The site on this YbjN domain-containing protein from a Candidatus Lokiarchaeota archaeon poses a mixed chemical problem. A binder has to cover nonpolar side chains spread over helices, strands and loops while satisfying the charges and exposed backbone groups between them. All structures and outcomes described here were computed, not measured in an assay.

Target sequence: MSENEDVNVDLDEVYDKVLGFIKTLKPPKIHEFKEDYKIVIPFNYKFPNNETITLNVDARLSKRWIQIKALIILKQSLPDMENLEQALHKKMLQDNFKFAEVTYSIDDTGNIFAEADMPVNTDFNNFKSEFVSIVFALDNFFKNIIPSVSKEIKSKDTYESSMYT

Starting design, a 68-residue minibinder: MTEEELQARFERALRNGMDLYLALLDYIVARHRQIRRVLEGDDDVTAMDWVRAVDPGAEEDYRRRFKR

Computed backbone of the complex, before any changes:
């Protein structure tokens, strides 16, 4: 596959194709930002304590790539706590090994994302699989990663609890 | 409530014996709601409800891979 094939890709055609895929999946809401070649799907996510937040799943389109990117948590939404961020990052890297299609990542500020990239010639079944896997990555972060990190910090913290009392 | 006040609440909850996982969720939810400017989701359908509808059976495979 040569770079010259990318010159012939119509970005409007990519947009219409991906919008068609998303409409076929019937998510609860679809927000189009055609000028930015971006489609945003807000999902309500229910925590184990029954609190609900909205998490956005973005489809960002280019001539070469369909990028699905979901912000999981802003760095500024994490409390200041020794070893918390380091433990989260370690667990994210370990769990990246378990996903076939999705990767946890951080940006330059330390915000935490789940990402999937695929070529613009992807078919519906692959797009569906990657999109669904983003939702699983969101669920895994809050239901498995945070508790695992909490247990790890707690097991080290037998000594540290005396420092706070 | 400021970030500093939420941090103090978090630290006080831990000193008072709150489970760390629950304290983290409480802080994260509170901060998310303060910061988030919102494209509204559909209140009746969660992300996992949607997955169950669009890809039945995928959740079982996911849970087996990530079971703790």
């Amino acid at each position: 596959m040569s770079e010259n094939e990318d010159v012939n890709v119509d970005l409007d055609e990519v947009y219409d194709k991906v919008l068609g895929f998303i409409k076929t999946l019937k998510p609860p809401k679809i927000h189009e930002f055609k000028e930015d070649y971006k489609i945003v799907i807000p999902f309500n996510y229910k925590f184990p304590n029954n609190e609900t937040i909205t998490l956005n799943v973005d489809a960002r389109l280019s001539k070469r790539w369909i990028q699905i990117k979901a912000l999981i948590i802003l760095k500024q939404s994490l409390p200041d706590m020794e070893n918390l961020e380091q433990a989260l990052h370690k667990k994210m890297l370990q769990d990246n090994f378990k996903f076939a299609e999705v990767t946890y990542s951080i940006d330059d500020t330390g915000n935490i994302f789940a990402e999937a990239d695929m070529p613009v010639n992807t078919d519906f079944n692959n797009f569906k699989s990657e999109f669904v896997s983003i939702v699983f990555a969101l669920d895994n972060f809050f239901k498995n990663i945070i508790p695992s990190v909490s247990k790890e910090i707690k097991s080290k913290d037998t000594y540290e609890s005396s420092m706070y009392t | 409530m400021t970030e500093e006040e939420l941090q103090a609440r978090f630290e006080r909850a831990l000193r008072n014996g709150m489970d760390l996982y629950l304290a983290l969720l409480d802080y994260i939810v509170a901060r998310h709601r303060q910061i988030r400017r919102v494209l509204e989701g559909d209140d009746d359908v969660t992300a996992m409800d949607w997955v169950r509808a669009v890809d039945p059976g995928a959740e079982e495979d996911y849970r087996r891979r990530f079971k703790r």

The binder's helices 1 and 2 lay against the target surface around Pro79, Ile146 and Ile53. A loop crossed the target's strands, and helices 3 and 4 met the region around its Phe136. Every swap below was made in the binder, and the partners listed for it belong to the target.

## Mutant 1

Phe66→Gln replaced a helix 4 ring that rested on the target's Asp95, Lys98, Phe99 and Asn140. The swap was predicted to leave binding about as it was, and the starting design was kept. Gln66 only grazed the last three partners, but binder Tyr62 gained contact with target Phe99, which may have compensated.

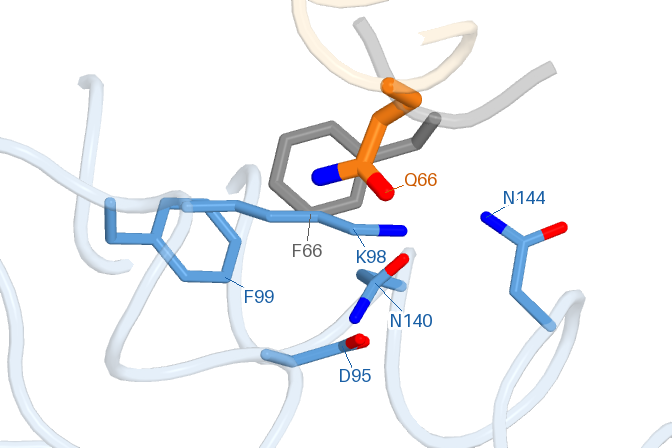
Phe66→Gln near target Asp95, Lys98, Phe99 and Asn140, with the old side chain gray, the new one orange and target residues blue. Each close-up shows one of several predicted models, with close polar atoms joined by dashes; a bond that most other predictions lack is treated as absent in the text.

## Mutant 2

Phe10→Tyr, Met48→Lys and Arg68→His altered contacts with, respectively, target Pro79 and Met81, Phe136 and Asp139, and Asn144. The binder with these swaps was predicted to roughly match the starting design and was not adopted. Tyr10 kept only Pro79, and Lys48 sat near the like-charged Lys143. His68 escaped the arginine's repulsion from Lys98 and hydrogen-bonded to Asp95, so gains and losses may have cancelled.

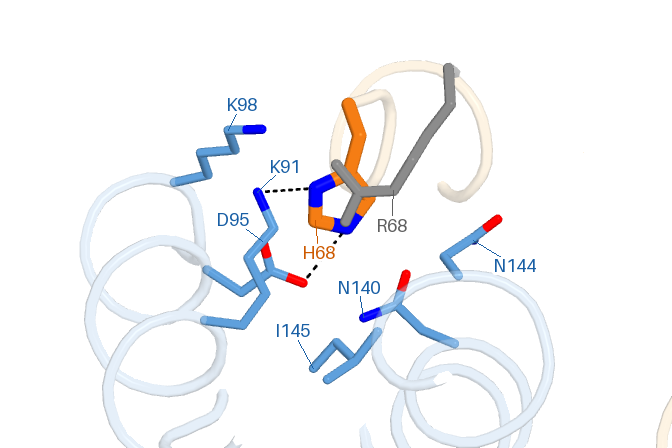
Arg68→His near target Asp95, Lys98 and Asn144, with the old binder laid onto the new pose.

## Mutant 3

Tyr62→Pro removed a helix 4 ring that lay on target Phe136 and hydrogen-bonded to Asp139 and the Asn140 backbone. The variant showed essentially unchanged predicted binding and was set aside. Pro62 made no lasting contact, while binder Arg65 reached Phe136. The tyrosine's hydrogen bonds were apparently dispensable.

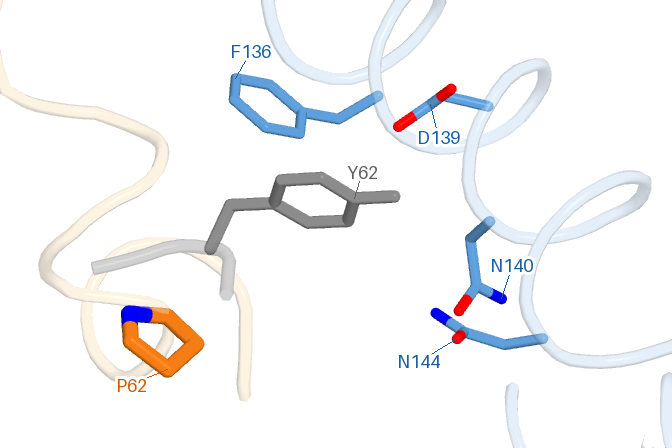
Tyr62→Pro near target Phe136, Asp139 and Asn140.

## Mutant 4

Phe10→Trp enlarged the ring on target Pro79 and Met81, and Leu39→Arg replaced a loop residue lying on His31, Phe33 and Val40. The pair had little effect on predicted binding and was not kept. Trp10 held both partners, whereas Arg39 left its patch. A new salt bridge from binder Arg63 to target Asp139 may have offset that loss.

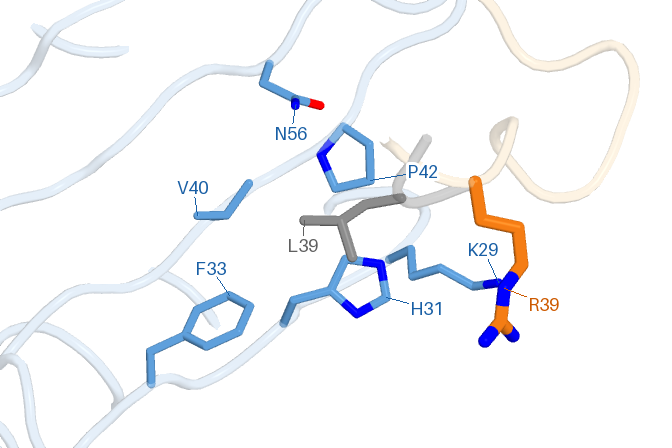
Leu39→Arg near target His31, Phe33 and Val40.

## Mutant 5

Arg33→His removed a salt bridge to target Glu51 and a hydrogen bond to the Thr52 backbone, while Ala58→Ser changed a contact with Phe136. This binder was predicted to perform much like the starting design, which stayed in place. His33 scarcely reached Thr52, and Ser58 remained on Phe136. Salt bridges from binder Asp55 and Arg63 to target Lys128 and Asp139 possibly made up the difference.

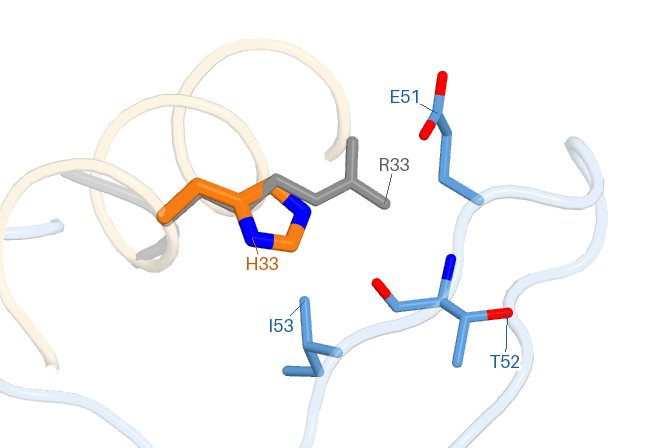
Arg33→His near target Glu51 and Thr52.

## Mutant 6

Gln7→Pro, Asp55→Ile and Phe66→Trp changed residues that touched target Asp80, Lys128 and the patch around Phe99, respectively. The variant showed reduced predicted binding and was dropped. Ile55 added Val132, but Trp66 kept only Phe99, and Pro7 lost the hydrogen bond to the Asp80 backbone. Proline may also have strained helix 1, although no swap was isolated.

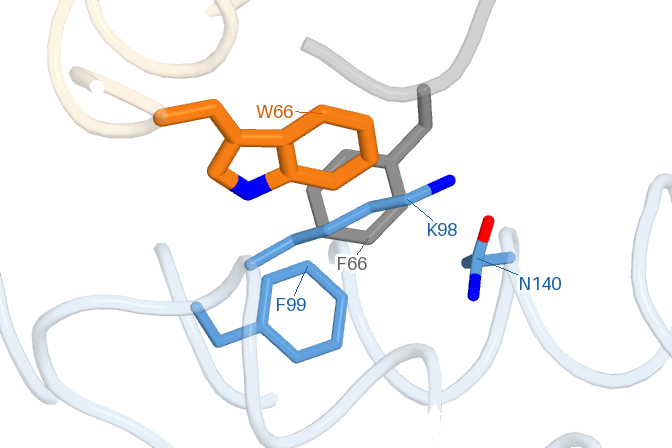
Phe66→Trp near target Lys98, Phe99 and Asn140, with the old binder laid onto the new pose.

## Mutant 7

Leu25→Glu changed a helix 2 residue resting on target Phe47. Asp42→Asn changed a loop residue that touched Pro28 and made a backbone hydrogen bond with Asn44. Together they were predicted to weaken binding and were discarded. Both kept their contacts, but binder Tyr21 lost its hydrogen bond to the target's Phe142 backbone. Holding a carboxylate against an aromatic ring probably carried a desolvation cost.

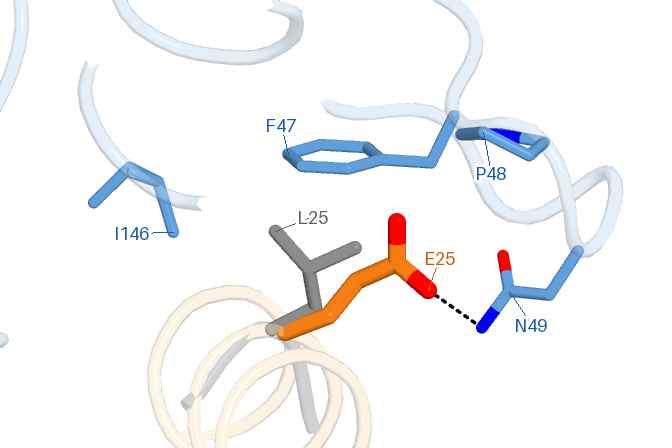
Leu25→Glu near target Phe47, Pro48 and Ile146.

## Mutant 8

Arg65→Trp replaced a helix 4 residue hydrogen-bonded to the target's Lys98 backbone. The binder with this swap matched the starting design in the prediction and was not retained. Trp65 preserved the bond and added contact with Ala100, but binder Tyr62 lost its bonds to target Asp139 and Asn140. The extra bulk seemed to bring no net benefit.

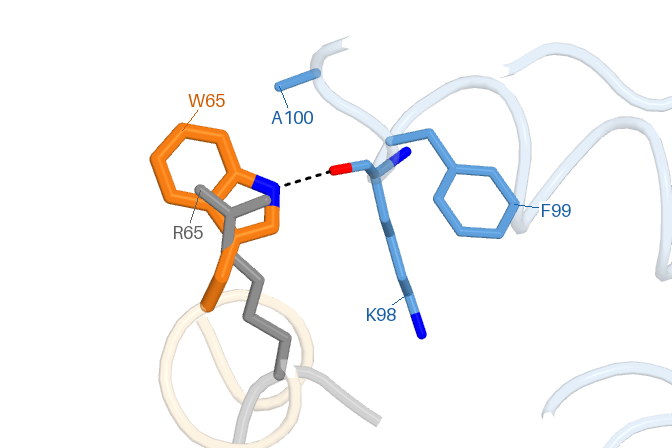
Arg65→Trp near target Lys98, Phe99 and Ala100.

## Mutant 9

Gly41→Pro changed a loop residue that only brushed target Lys29, Pro42, Asn44 and Thr54. The variant showed improved predicted binding and became the best design so far. Pro41 settled against target Pro42, and binder Asp42 gained contact with Lys29. Proline restricts the backbone where glycine leaves it flexible, so it probably both steadied the loop and supplied nonpolar surface.

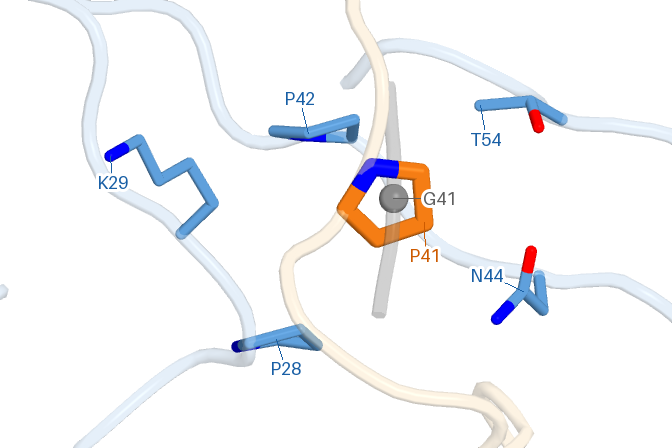
Gly41→Pro near target Lys29, Pro42, Asn44 and Thr54.

## Mutant 10

Phe10→Ile altered the contact with target Pro79 and Met81, and His32→Asn replaced a residue that lay on Ile53 and hydrogen-bonded to the Thr54 backbone. Trp50→Phe shrank a ring that sat among Leu25, Pro27, Phe43, Phe131, Val132 and Val135 and bonded to the Leu25 and Lys26 backbone. The swaps were predicted to weaken binding and were not kept.

Ile10 retained its partners, but Asn32 lost its hydrogen bond. Phe50, lacking the indole NH, lost its backbone bonds as well as both valines. Either position could have accounted for the decline.

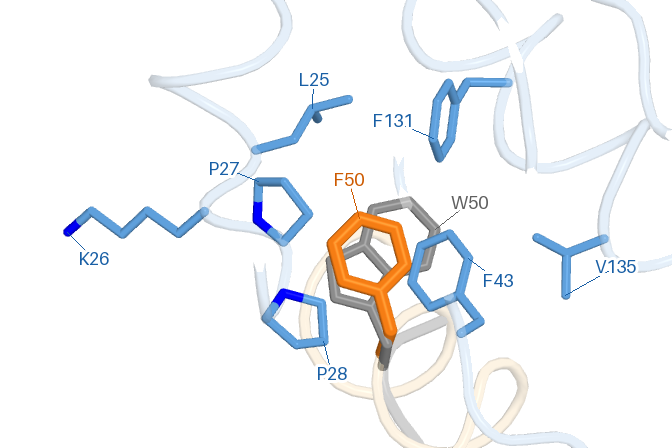
Trp50→Phe near target Leu25, Lys26, Pro27, Phe43 and Phe131.

## Mutant 11

Ala47→Ile enlarged a helix 3 residue that touched target Phe43 and paired with the Asn44 backbone. Phe66→Tyr added a hydroxyl to the ring on Lys98, Phe99 and Asn140. This binder was predicted to outbind the best design so far and replaced it.

Ile47 kept the alanine's contacts and reached Tyr45 and Val135, while Tyr66 touched only Phe99. Binder Glu40 and Val45 gained hydrogen bonds to target Thr54 and Asn44. Better filling of the nonpolar space at position 47 was a plausible cause, though that swap was not tested alone.

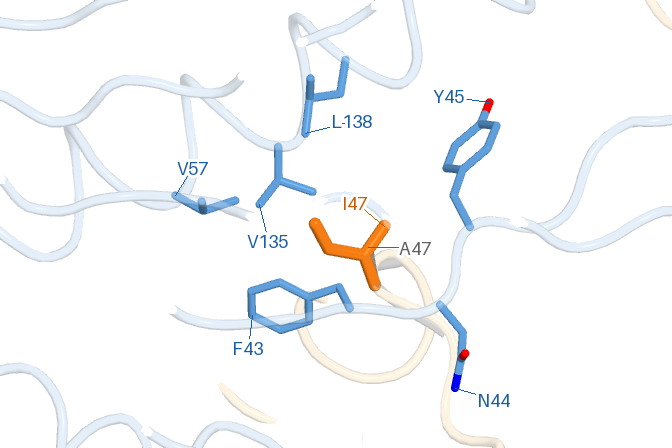
Ala47→Ile near target Phe43, Asn44, Tyr45 and Val135.

## Mutant 12

Val29→Ala trimmed a residue on target Phe47, Glu51 and Ile53. Met48→Val shortened one on Phe136 and Asp139, and Val54→Thr made the contact with Leu25 and Lys128 more polar. The variant showed reduced predicted binding and was dropped. Ala29 lost Ile53, Val48 exchanged Phe136 for Tyr45, and Thr54 all but left its partners. Binder Trp50 also lost its bond to the target's Leu25 backbone, suggesting that helix 3 was less well seated.

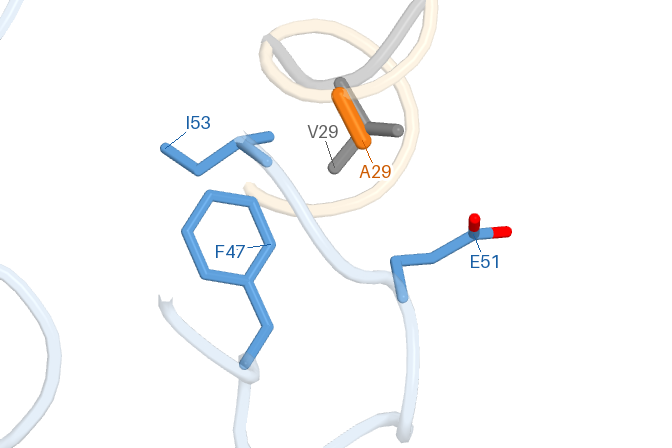
Val29→Ala near target Phe47, Glu51 and Ile53.

## Mutant 13

Leu24→Asn replaced a helix 2 side chain nestled among target Pro79, Leu84 and Ile146. The swap was predicted to weaken binding sharply and was discarded. Asn24 made only glancing contact with those residues, and nothing else changed at the interface. A shorter, polar amide probably could neither fill this hydrophobic hollow nor find good hydrogen-bond partners in it.

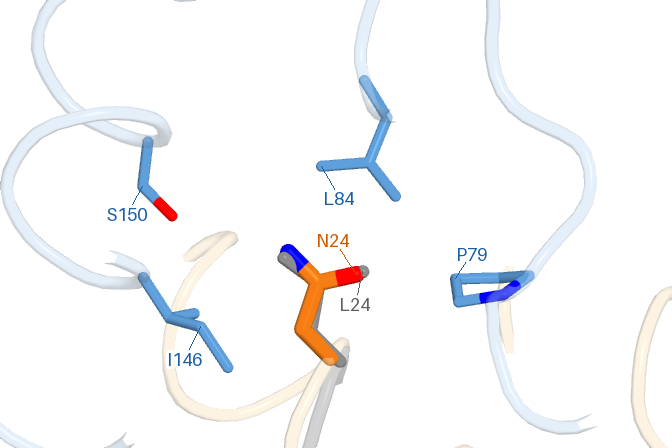
Leu24→Asn near target Pro79, Leu84 and Ile146.

## Mutant 14

Ile28→Arg replaced a residue on target Ile73 and Leu78, and Arg31→Asn one that touched Ser77 and bonded to the Gln76 backbone. Pro41→Asp removed the ring lying on Pro42 and Thr54. The binder with these swaps was predicted to fall far short of the best design so far and was not kept.

The pose shifted. Arg28 took over the bond to Gln76, Asn31 hardly reached the target, and Asp41 had no stable partner. Replacing two nonpolar contacts with charges was a likely cause.

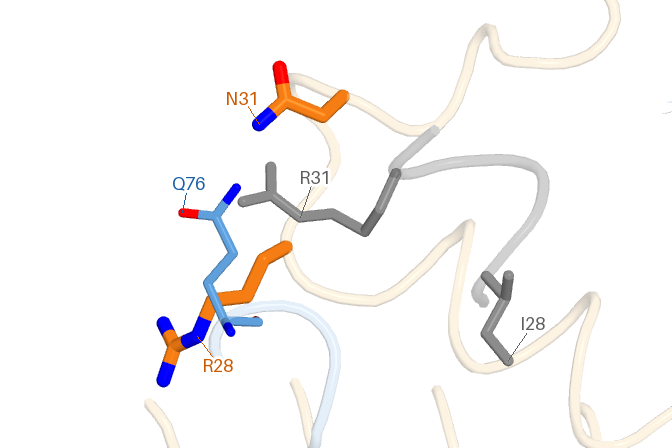
Ile28→Arg and Arg31→Asn near target Gln76, with the old binder laid onto the new pose.

## Mutant 15

Val29→Ala again trimmed the residue on target Phe47, Glu51 and Ile53. It came with Ile35→Val, on Leu74 and Gln76, and Tyr62→Phe, on Phe136. The variant showed improved predicted binding and became the best design so far.

Ala29 gave up Ile53, Val35 kept both partners, and Phe62 added Phe99. Binder Ile28 and Val51 also reached target Phe47 and Val132. Closer nonpolar packing may explain the gain, but no single swap could be credited. Ala29 was evidently tolerable, which pointed to the helix 3 swaps as the trouble in mutant 12.

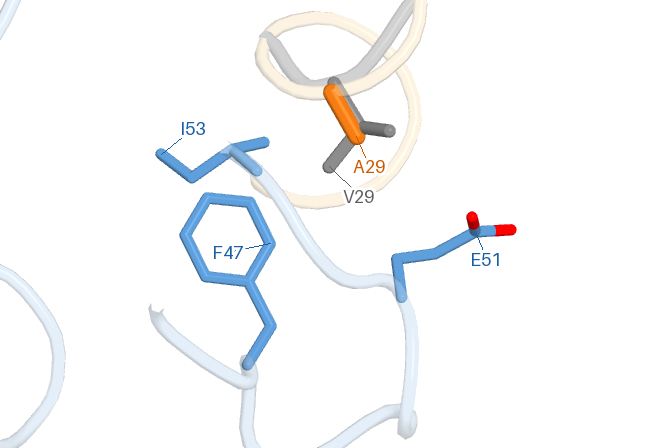
Val29→Ala beside target Phe47, Glu51 and Ile53.

## Mutant 16

His32→Ile replaced the residue that lay on target Ile53 and bonded to the Thr54 backbone. Tyr66→Gln removed a ring that by then touched Lys98 and Phe99 and bonded to the Ala100 backbone. The pair was predicted to weaken binding greatly and was dropped. Ile32 kept Ile53 and Gln66 kept Phe99, but both hydrogen bonds vanished. Binder Leu39 and Val45 also lost backbone bonds to the target, suggesting that the loop had loosened.

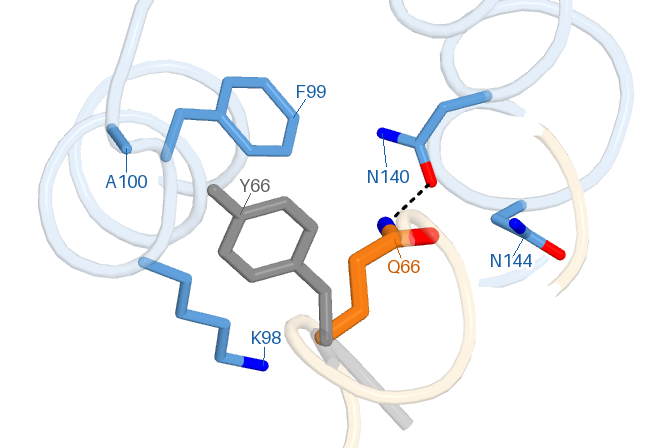
Tyr66→Gln near target Lys98, Phe99 and Ala100.

## Mutant 17

Met48→Val shortened the side chain on target Phe136 and Asp139, and Tyr66→Gln again removed the ring beside Lys98, Phe99 and Ala100. This binder was predicted to underperform the best design so far and was set aside. Val48 traded Phe136 for Tyr45, Gln66 kept only Phe99, and binder Trp50 and Val54 lost interactions with target Leu25. The decline was smaller than in mutant 16, which suggested that His32→Ile cost more than Met48→Val.

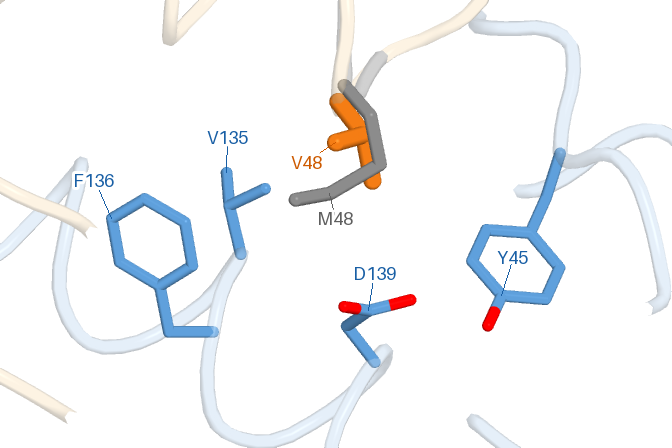
Met48→Val near target Tyr45, Phe136 and Asp139.

## Mutant 18

Ala29→Glu changed a residue on target Phe47 and Glu51. In the loop, Glu40→Asn replaced a hydrogen-bond partner of Thr54, and Asp42→Ile a salt-bridge partner of Lys29. The variant showed reduced predicted binding and was not adopted. Glu29 reached Ile53 but placed a negative charge beside Glu51, while Asn40 and Ile42 barely met the target. Repulsion and the lost polar bonds could both have contributed.

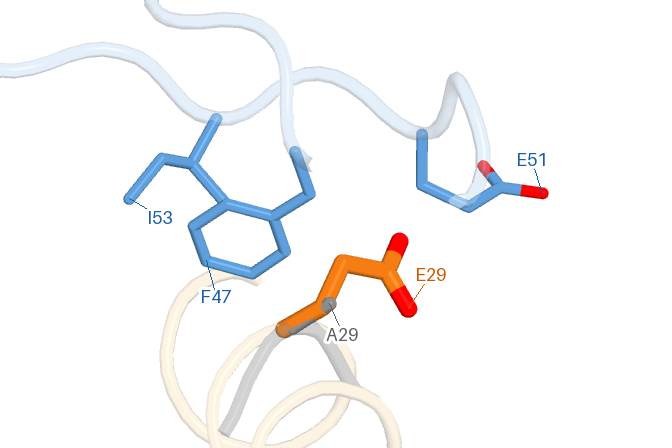
Ala29→Glu near target Phe47, Glu51 and Ile53.

## Mutant 19

His32→Ile and Met48→Val again altered the contacts with target Ile53 and Thr54 and with Phe136 and Asp139. Thr46→Gly changed a loop residue that lightly touched Asn44 and Lys46. The swaps were predicted to weaken binding severely and were discarded. Ile32 could not bond to Thr54, Val48 lost Phe136, and Gly46 only brushed Asn44. As in every mutant carrying Val48, binder Trp50 lost its bond to target Leu25, so the damage probably involved both helices 2 and 3.

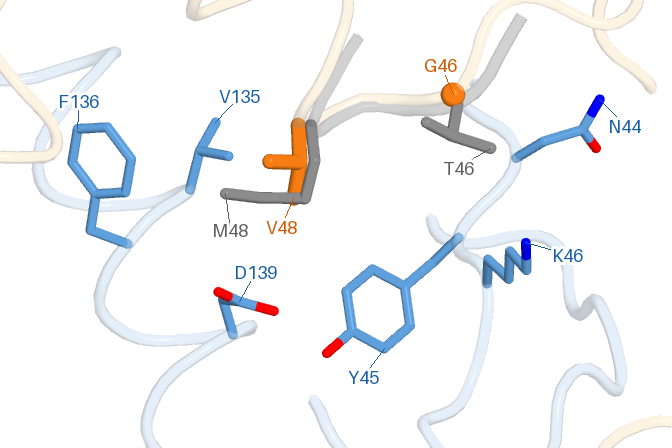
Met48→Val and Thr46→Gly near target Asn44, Tyr45, Phe136 and Asp139.

## Final design and preferences of the site

Mutant 15 was the best design overall, carrying Val29→Ala, Ile35→Val, Gly41→Pro, Ala47→Ile, Tyr62→Phe and Phe66→Tyr. It was predicted to bind far better than the starting design, with a confidently modelled interface.

Final sequence: MTEEELQARFERALRNGMDLYLALLDYIAARHRQVRRVLEPDDDVTIMDWVRAVDPGAEEDFRRRYKR

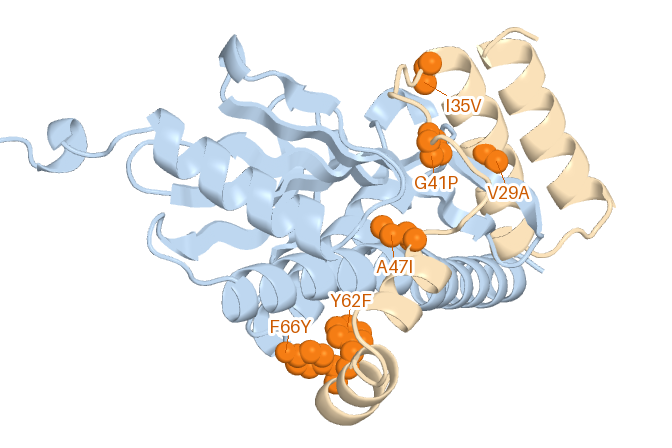
The final complex, with the target pale blue, the binder pale orange and side chains that differ from the start shown as orange spheres.

Single swaps gave the clearest guidance. The predictions favored leucine at binder position 24, among target Pro79, Leu84 and Ile146, and proline at position 41, against target Pro42.

With less certainty, because the swaps came in groups, they favored nonpolar side chains at binder positions 25 and 28, against target Phe47 and Ile73, and a small uncharged one at 29. Helix 3 fared best with Ile47 filling the space by target Phe43, Tyr45 and Val135, Met48 reaching Phe136, and Val54 on Leu25. Binder His32 and Trp50 appeared valuable for combining packing with hydrogen bonds to the target backbone, and Glu40 and Asp42 for their bonds to target Thr54 and Lys29. Helix 4 tolerated several swaps, although the best design placed Phe62 and Tyr66 against target Phe99.

The predictions disfavored polar or charged side chains on the nonpolar patches under helix 2, an added acid beside target Glu51, valine at binder position 48, and swaps that removed the hydrogen bonds from binder positions 32 and 50 to the target backbone.